# Nanobody variants against PqqD

The target was coenzyme PQQ synthesis protein D (PqqD) from Actinomycetes.

Target sequence: MVTFAARVILTETEHGTVLLDERTGRYWITNDTATTVLRSFAEGGTVLDAASALCESNPGLDMNDAERDVTALLDQLRHGGLVLS

Starting nanobody, numbered sequentially along the chain: QVQLVEYGGGSVQAGGYLRLSCVASGSDIDDYSMGWYRQAPGKERELVASIFFKRLILYADSVKGRFTISRDNAKNTVYLQMNSLKPEDTAVYYCAAYDASPDDTDYWGQGTQVTVSS

The two are predicted to dock like this:
């Protein structure tokens, strides 16, 4: 289960998801595919759930590649202190 | 070990465009998440854009809609297309490769200067 730090605000937009760190005032904007992953995490999804959702919306992307992408995003968020687990 | 070299920096007027390239050697970028960072004088280095292995992309707010990151694994190269440049984009731009291993190892290029005059 992916847990965002309490200071992180996620807002979906027409052009992607905004991740705001309220402590620092920094924020990032993702593309549509990263939004699919972040939405799955926000709904309590696992890495496998997010990777499956990514494959469903992106023909030609196999599950192993999707898992690599999801894991790498999650690791970057953890490194930045935006995710606690 | 991967070595990264940035190309494409320079001086342009506001409203102009530049395309940065980051050419990697020593390892295939297939094995790395890649990113562009920038550092203006007196400021901390900040993430501009990340591109993960296949599909995921993340941009800093300040460059949304103006910059595009891409990768070409066959050429071992990452690009940053910078459109609608503003004076606040003036900085040294660094390419970075991130190893997602538990050791969290980062590799950095030497940087390339981008100067946007009004």
């Amino acid at each position: 289960m992916v847990t965002f730090a309490a200071r992180v605000i996620l807002t979906e937009t027409e052009h992607g998801t905004v991740l705001l760190d309220e402590r620092t005032g920094r924020y990032w904007i993702t593309n549509d595919t990263a939004t699919t992953v972040l939405r799955s995490f926000a709904e309590g999804g696992t890495v496998l759930d997010a990777a499956s959702a990514l494959c469903e919306s992106n023909p030609g992307l196999d599950m192993n590649d999707a898992e690599r992408d999801v894991t790498a995003l999650l690791d970057q968020l953890r490194h930045g202190g935006l995710v606690l687990s | 070990q991967v070595q990264l070299v940035e190309y494409g920096g320079g001086s342009v007027q506001a409203g102009g465009y530049l395309r940065l390239s980051c050419v990697a050697s020593g390892s295939d970028i297939d094995d790395y998440s890649m990113g562009w960072y920038r550092q203006a004088p007196g400021k901390e280095r900040e993430l501009v854009a990340s591109i993960f292995f296949k599909r995921l992309i993340l941009y800093a707010d300040s460059v949304k809609g103006r910059f595009t990151i891409s990768r070409d694994n066959a050429k071992n190269t990452v690009y940053l297309q910078m459109n609608s440049l503003k004076p606040e984009d003036t900085a040294v731009y660094y390419c970075a490769a991130y190893d997602a291993s538990p050791d969290d190892t980062d590799y950095w290029g030497q940087g390339t200067q981008v100067t946007v005059s009004s």

All structures and outcomes here were computed, not measured, and real binding may differ.

## 1. S50N, F53L and L56F

The binder replacements S50N, F53L and L56F, all in CDR2, were disfavored by the calculation. Originally, S50 hydrogen-bonded to target Q76, F53 lay against target R68, D69 and A72, and L56 nestled among target T33, A34, V37, L54 and L73. The variant could not be placed reliably. A phenyl ring may have been too bulky at position 56, but the three effects could not be separated.

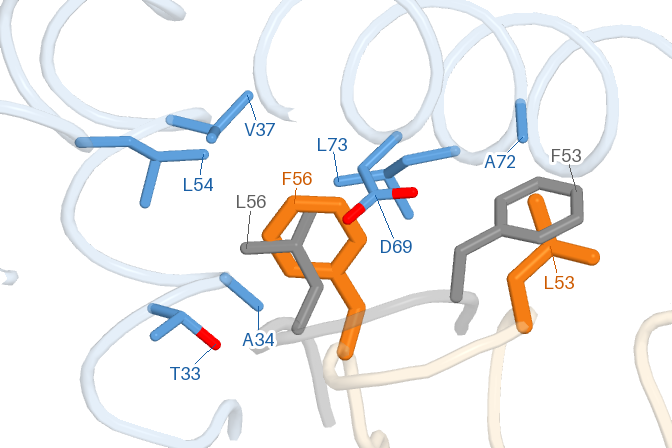
Binder L56F and F53L near target T33, A34, V37 and D69, with old side chains gray, new ones orange and target residues blue. These views use one predicted model apiece and draw its polar contacts as dashes; a bond that most other predictions lack is treated as absent in the text.

## 2. F53P and K54H

With F53P and K54H, predicted affinity decreased, and again no dependable pose emerged. The backbones of both original residues had hydrogen-bonded to target D69, and K54 had formed a salt bridge with target D65. Proline has no backbone NH to donate and histidine is mostly uncharged, so either could have unsettled the loop. The starting design was kept.

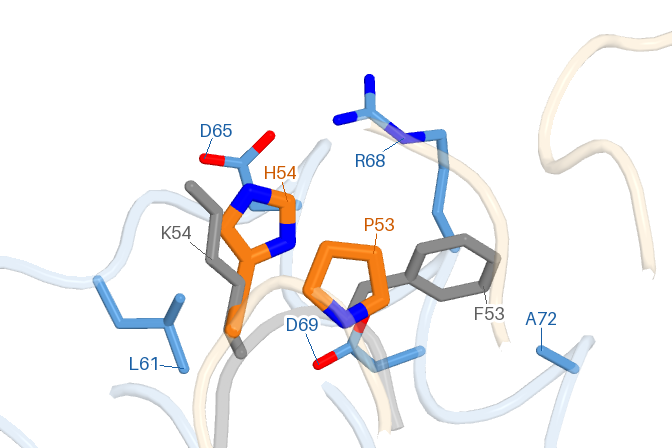
Binder K54H and F53P beside target L61, D65, R68 and D69.

## 3. K54T and L56I

Computed binding went up with K54T and L56I. T54 gave up the salt bridge to target D65, but kept the backbone bond to target D69 and added a side-chain hydrogen bond to it. I56 retained a smaller hydrophobic footprint, on target T33, A34 and L73. A short hydroxyl-bearing residue may have suited D69 better than a flexible lysine, though the gain belonged to the pair. Both replacements entered the best design so far.

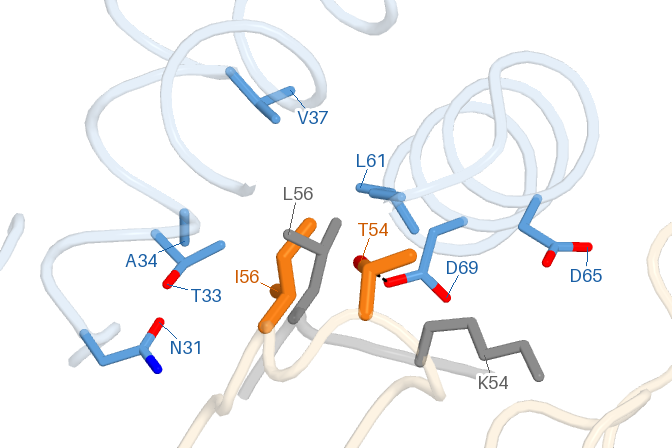
Binder L56I and K54T with target T33, A34, L61, D65 and D69.

## 4. I57L and Y59R

The variant with I57L and Y59R was less likely to bind, by the model. Binder positions 57 and 59 held a target strand through their backbones. L57 still touched target N31 but lost the backbone-to-backbone bond with it, whereas R59 kept the bond to target I29. Binder I56 also slipped off target L73, suggesting a small shift of the loop.

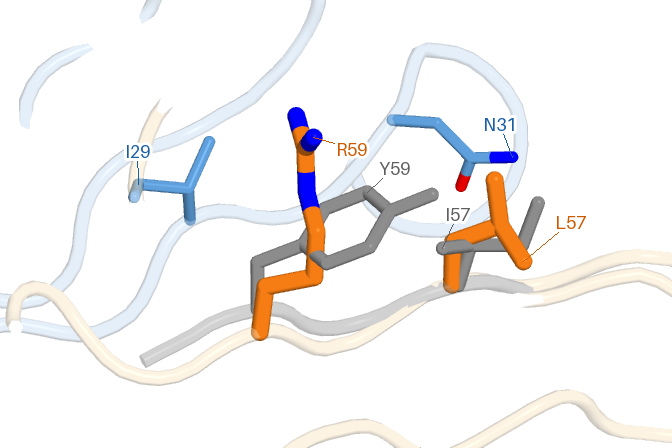
Binder I57L and Y59R alongside target I29 and N31.

## 5. T54R and Y59L

T54R together with Y59L was predicted to be harmful. R54 still rested on target L61 and D69 but lacked threonine's side-chain hydrogen bond to D69, a plausible cost. L59 preserved the backbone bond to target I29. In CDR3, binder Y98 and A100 lost packing against target D75 and A72, respectively.

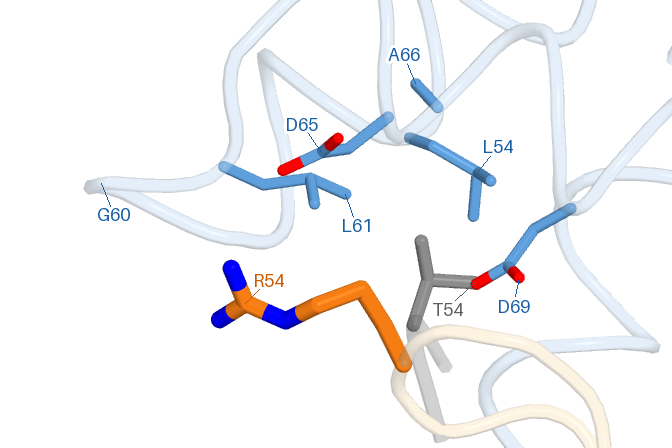
Binder T54R among target L61, D65, A66 and D69.

## 6. L58R and Y59H

Predicted affinity decreased sharply with L58R and Y59H. Binder L58 had touched target T30, next to the backbone bond between binder Y59 and target I29, but the variant had no trustworthy pose. Position 58 faced a largely nonpolar patch that included target W28 and L77, where an arginine's charge would probably be hard to accommodate.

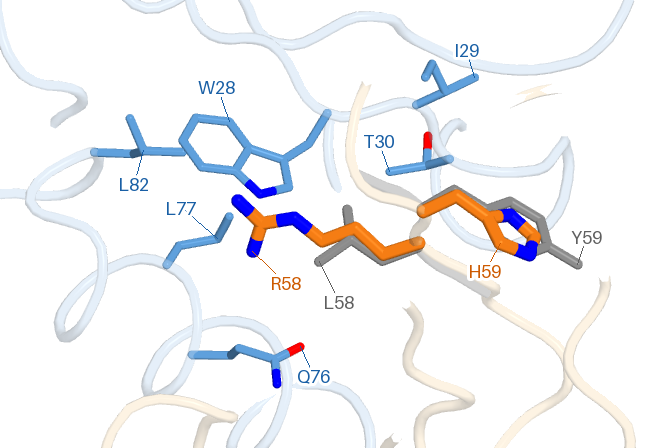
Binder L58R and Y59H, laid onto the earlier design's pose, near target W28, I29, T30 and L77.

## 7. F52Y and Y98R

F52Y and Y98R were strongly favored by the calculation. Y52 kept the ring's packing on target D69, A72 and L73, and its hydroxyl added a hydrogen bond to target Q76. In CDR3, R98 only grazed target Q76 and H79, where Y98 had contacted target A72 and D75. Tyrosine's combination of a flat ring and a polar tip offered the more obvious explanation, although it was not tested alone. This variant became the best design so far.

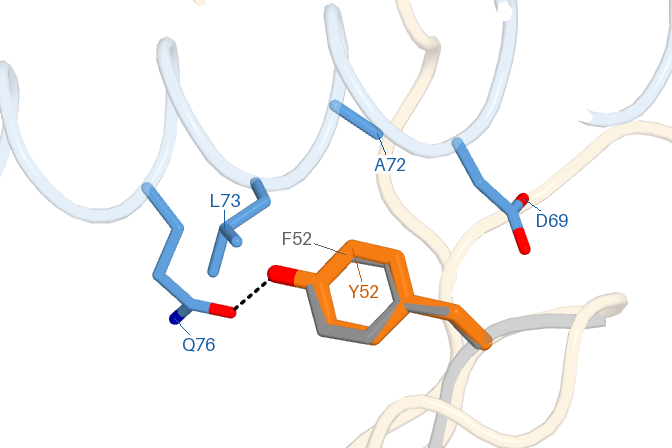
Binder F52Y against target D69, A72, L73 and Q76.

## 8. S33N, R98S and A100T

Computed binding hardly moved with S33N, R98S and A100T. N33, in CDR1, brushed the target much as serine had, S98 made no lasting contact, and T100 touched target R68 as well as A72. Losing the arginine at no net cost suggested that position 52 had mattered more in the previous gain. These replacements were not kept.

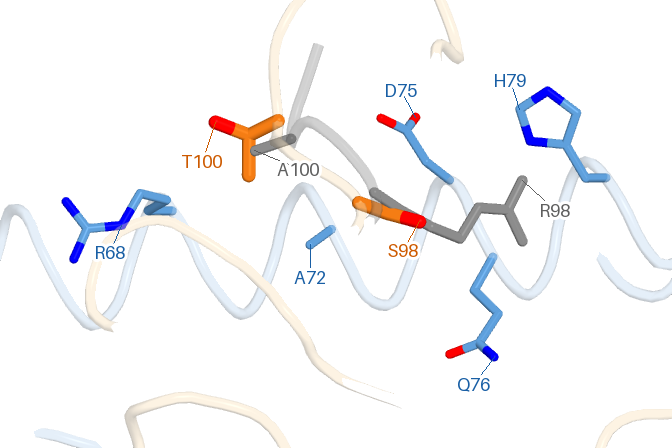
Binder A100T and R98S near target R68, A72, Q76 and H79.

## 9. L58Y and S101G

The pair L58Y and S101G made computed binding go down steeply. Y58 traded leucine's contact with target T30 for packing on target W28 and Q76 and a hydrogen bond to W28. Binder position 101 had no stable contact before or after. The new contacts did not explain the drop; a partly buried hydroxyl or a more flexible CDR3 might have been responsible.

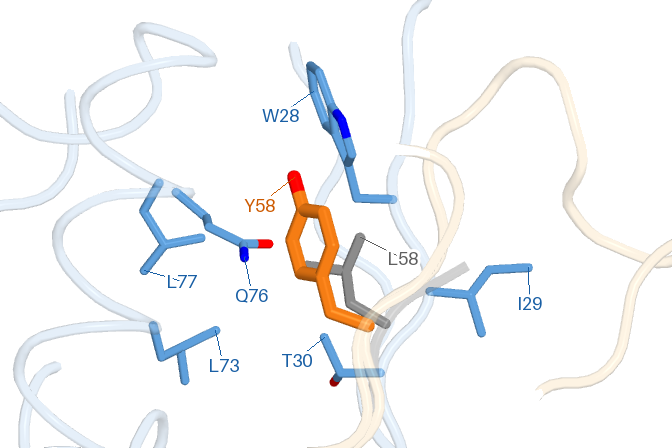
Binder L58Y beside target W28, T30, L73 and Q76.

## 10. D31K, Y52L and P102L

D31K, Y52L and P102L were predicted to be very harmful. L52 still touched target D69, A72 and L73, but without a ring or a hydrogen bond to target Q76. K31, in CDR1, gained a salt bridge to target D65 while bringing its positive charge close to target R68. L102 lost proline's faint contact with target D75. Both the missing ring and the repulsion were plausible causes.

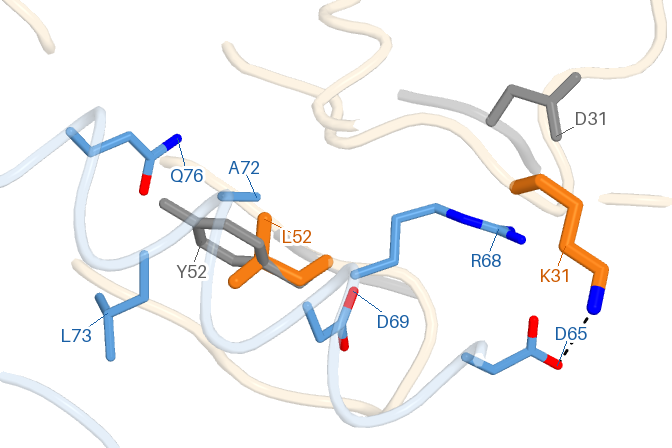
Binder Y52L and D31K with target D65, R68, A72 and Q76.

## 11. D30E and I57P

With D30E and I57P, the nanobody was much less likely to bind, by the model, and its position on the target became uncertain. Binder D30 had made a backbone hydrogen bond to target R68, and binder I57 had paired with the backbone of target N31. Proline cannot donate such a bond and fits poorly within a strand, making it the likelier culprit.

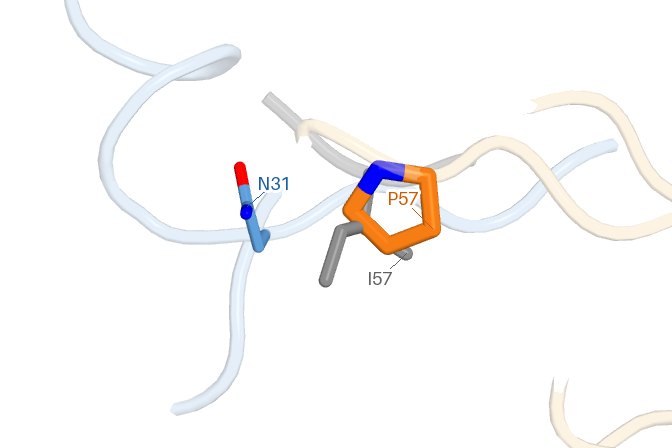
Binder I57P next to target N31.

## 12. I57L, D99N and A100R

I57L, D99N and A100R were predicted to be harmless but brought no gain. L57 kept all of isoleucine's interactions with target N31, and position 99 still had no lasting contact. R100 formed a salt bridge with target D69 but also approached the positive target R68, so attraction and repulsion may have cancelled. The best design so far stood.

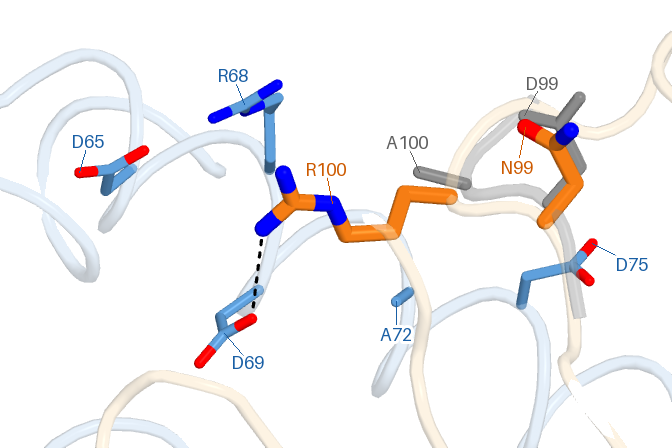
Binder A100R and D99N near target R68, D69 and A72.

## 13. D31K, Y59H and R98L

The calculation strongly disfavored D31K, Y59H and R98L. K31 only skimmed target R68, L98 only skimmed target Q76, and H59 kept the backbone bond to target I29. Elsewhere, binder D30 lost its bond to target R68 and binder I57 its packing on target N31. These modest changes did not readily explain so large a drop, though D31K and Y59H had each appeared in a poor variant before.

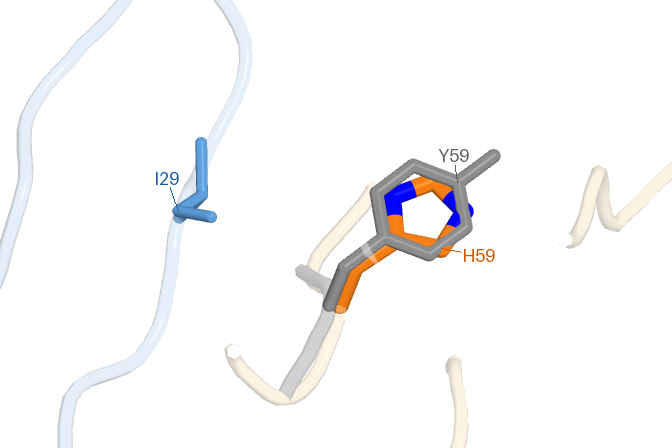
Binder Y59H next to target I29.

## 14. F53L and Y59R

Predicted affinity decreased with F53L and Y59R. L53 extended phenylalanine's packing from target D65 to R68 and D69, and R59 still bonded to target I29, but binder L58 left target T30. Every variant lacking Y59 had now fared worse, always with other replacements present. Its ring may have supported the nanobody's own strand, a role that target contacts would not reveal.

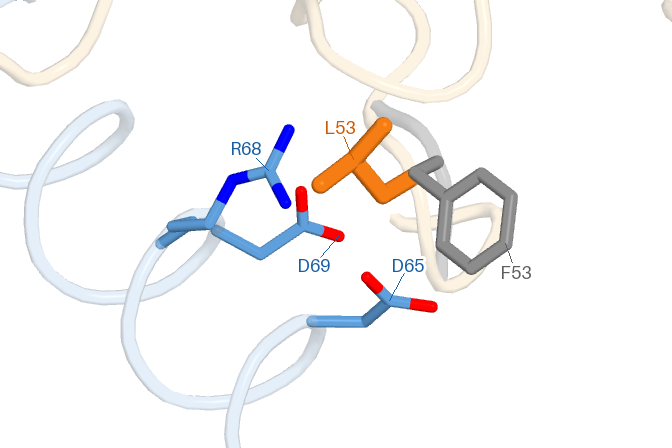
Binder F53L against target D65, R68 and D69.

## 15. S50P, L58Q and P102T

Computed binding went far down with S50P, L58Q and P102T, and no convincing complex was predicted. Binder S50 had hydrogen-bonded to target Q76, L58 had touched target T30, and P102 had been peripheral. Proline could have distorted the strand leading into CDR2, while glutamine, like arginine earlier, put a polar group at position 58 facing nonpolar surface.

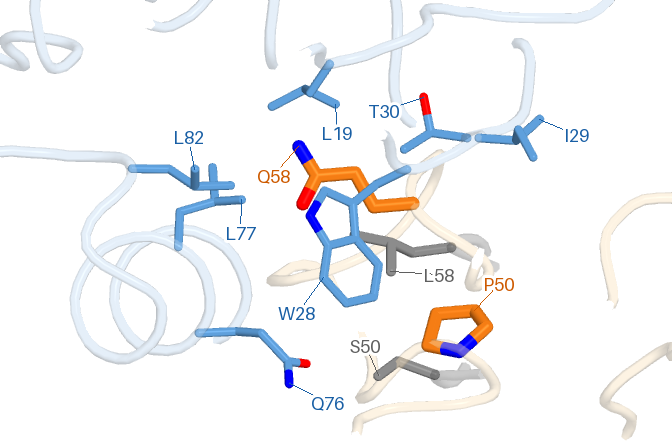
Binder L58Q and S50P, laid onto the earlier design's pose, near target W28, T30, Q76 and L77.

## 16. F53H and T54R

The combination of F53H and T54R was disfavored by the calculation. H53 exchanged a backbone hydrogen bond to target D69 for a side-chain one. R54 reached target D65 for a salt bridge, but sat near target R68 and lost threonine's packing and side-chain bond to D69. Binder S50 and Y52 both let go of target Q76. New salt bridges, including those from binder D30 and D31 to target R68, apparently did not compensate.

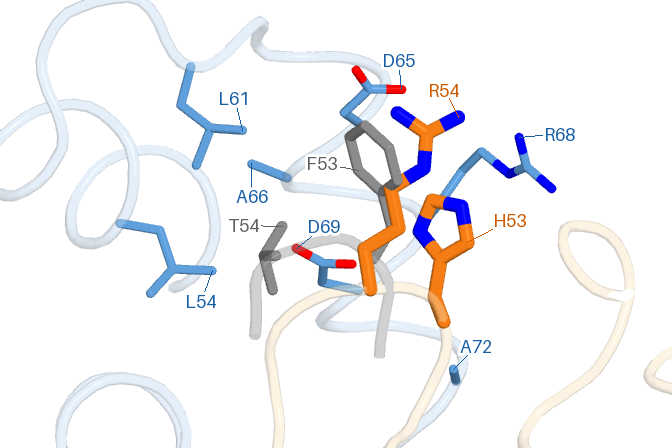
Binder T54R and F53H among target L61, D65, R68 and D69.

## 17. Y52V and R98K

Y52V and R98K led to a large decrease in predicted affinity. V52 still touched target D69 and A72 but reached neither L73 nor Q76, and K98 made no persistent contact. Binder F53 also shifted, losing its backbone bond to target D69. Since even serine had been tolerated at position 98, the smaller side chain at 52 was the probable cause.

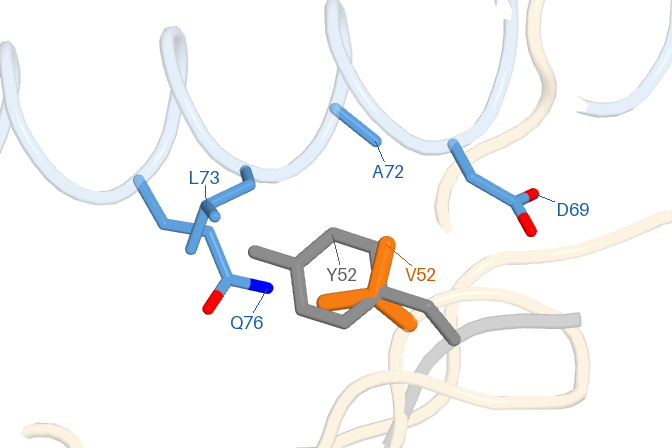
Binder Y52V facing target D69, A72, L73 and Q76.

## 18. I57L and L58F

I57L with L58F left computed binding essentially unchanged. F58 spread from target T30 onto L19, W28, L73 and L77, consistent with a patch that accepted nonpolar side chains. However, L57 lost its backbone-to-backbone bond with target N31, and binder D61 lost a bond to target Y27. Broader packing thus brought no net benefit, and neither replacement was kept.

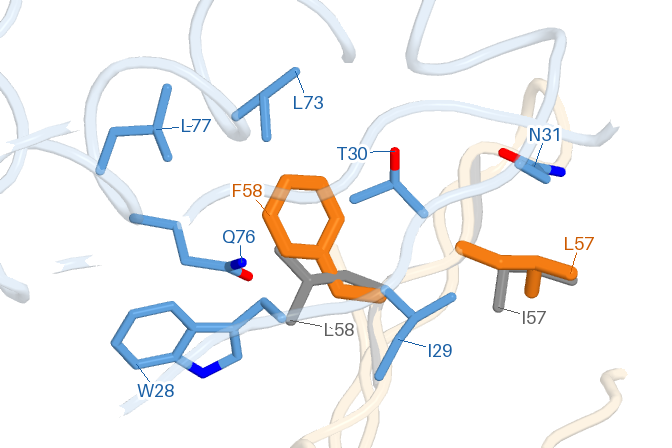
Binder L58F and I57L with target W28, T30, N31, L73 and L77.

## 19. S33I, F53R and R55G

S33I, F53R and R55G were predicted to be helpful. R53 kept the backbone bond to target D69 and added a salt bridge to it, despite lying near target R68. G55 retained the backbone bond to target N31, which needed no side chain, and I33 made only glancing contact. Binder T54 gained packing on target D65 and A66, perhaps because glycine let the turn settle closer. Binder S50 and Y52 lost their hydrogen bonds to target Q76, so those appeared dispensable here. All three replacements were carried forward, with no way to apportion the credit.

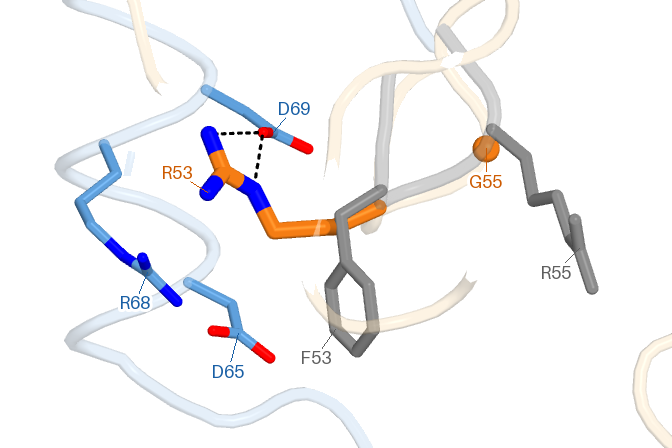
Binder F53R and R55G near target D65, R68 and D69.

## What the predictions favor

Variant 19 was the best overall, combining S33I, F52Y, F53R, K54T, R55G, L56I and Y98R. It had a confidently modelled interface and much higher predicted affinity than the starting design.

Final sequence: QVQLVEYGGGSVQAGGYLRLSCVASGSDIDDYIMGWYRQAPGKERELVASIYRTGIILYADSVKGRFTISRDNAKNTVYLQMNSLKPEDTAVYYCAARDASPDDTDYWGQGTQVTVSS

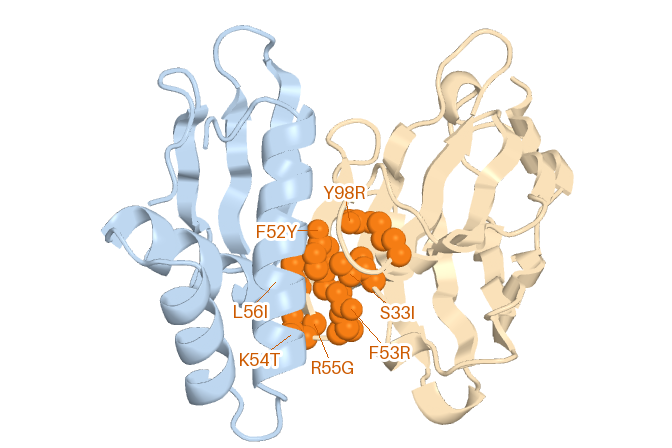
The whole final complex, with the target pale blue, the binder pale orange and side chains that differ from the start as orange spheres.

CDR2 carried most of the interface. Against the target helix bearing D69, A72 and L73, the predictions favored tyrosine at binder position 52, probably in good part for its ring. They also favored arginine at 53 and threonine at 54, both engaging target D69, followed by glycine at 55 and isoleucine at 56, the latter against target T33 and A34. These preferences all came from combined replacements.

Along the target strand, binder positions 57 and 59 supplied backbone bonds to target N31 and I29. Isoleucine or leucine served at 57, and tyrosine was best retained at 59. Between them, position 58 suited leucine or phenylalanine, facing target W28 and L73. Framework D61 and K64 extended the contact over target R26, Y27 and I29. CDR3 was more tolerant, although in the final model binder R98 bonded to target Q76, D99 paired with target R68, and P102 lay on target D75, Q76 and H79.

The predictions disfavored variants with proline at binder positions 50, 53 or 57, leucine or valine at 52, arginine at 54, a polar group at 58, or lysine at 31. Extra contacts or salt bridges alone did not reliably raise predicted affinity; the favored designs kept both the strand pairing and the close fit around target D69.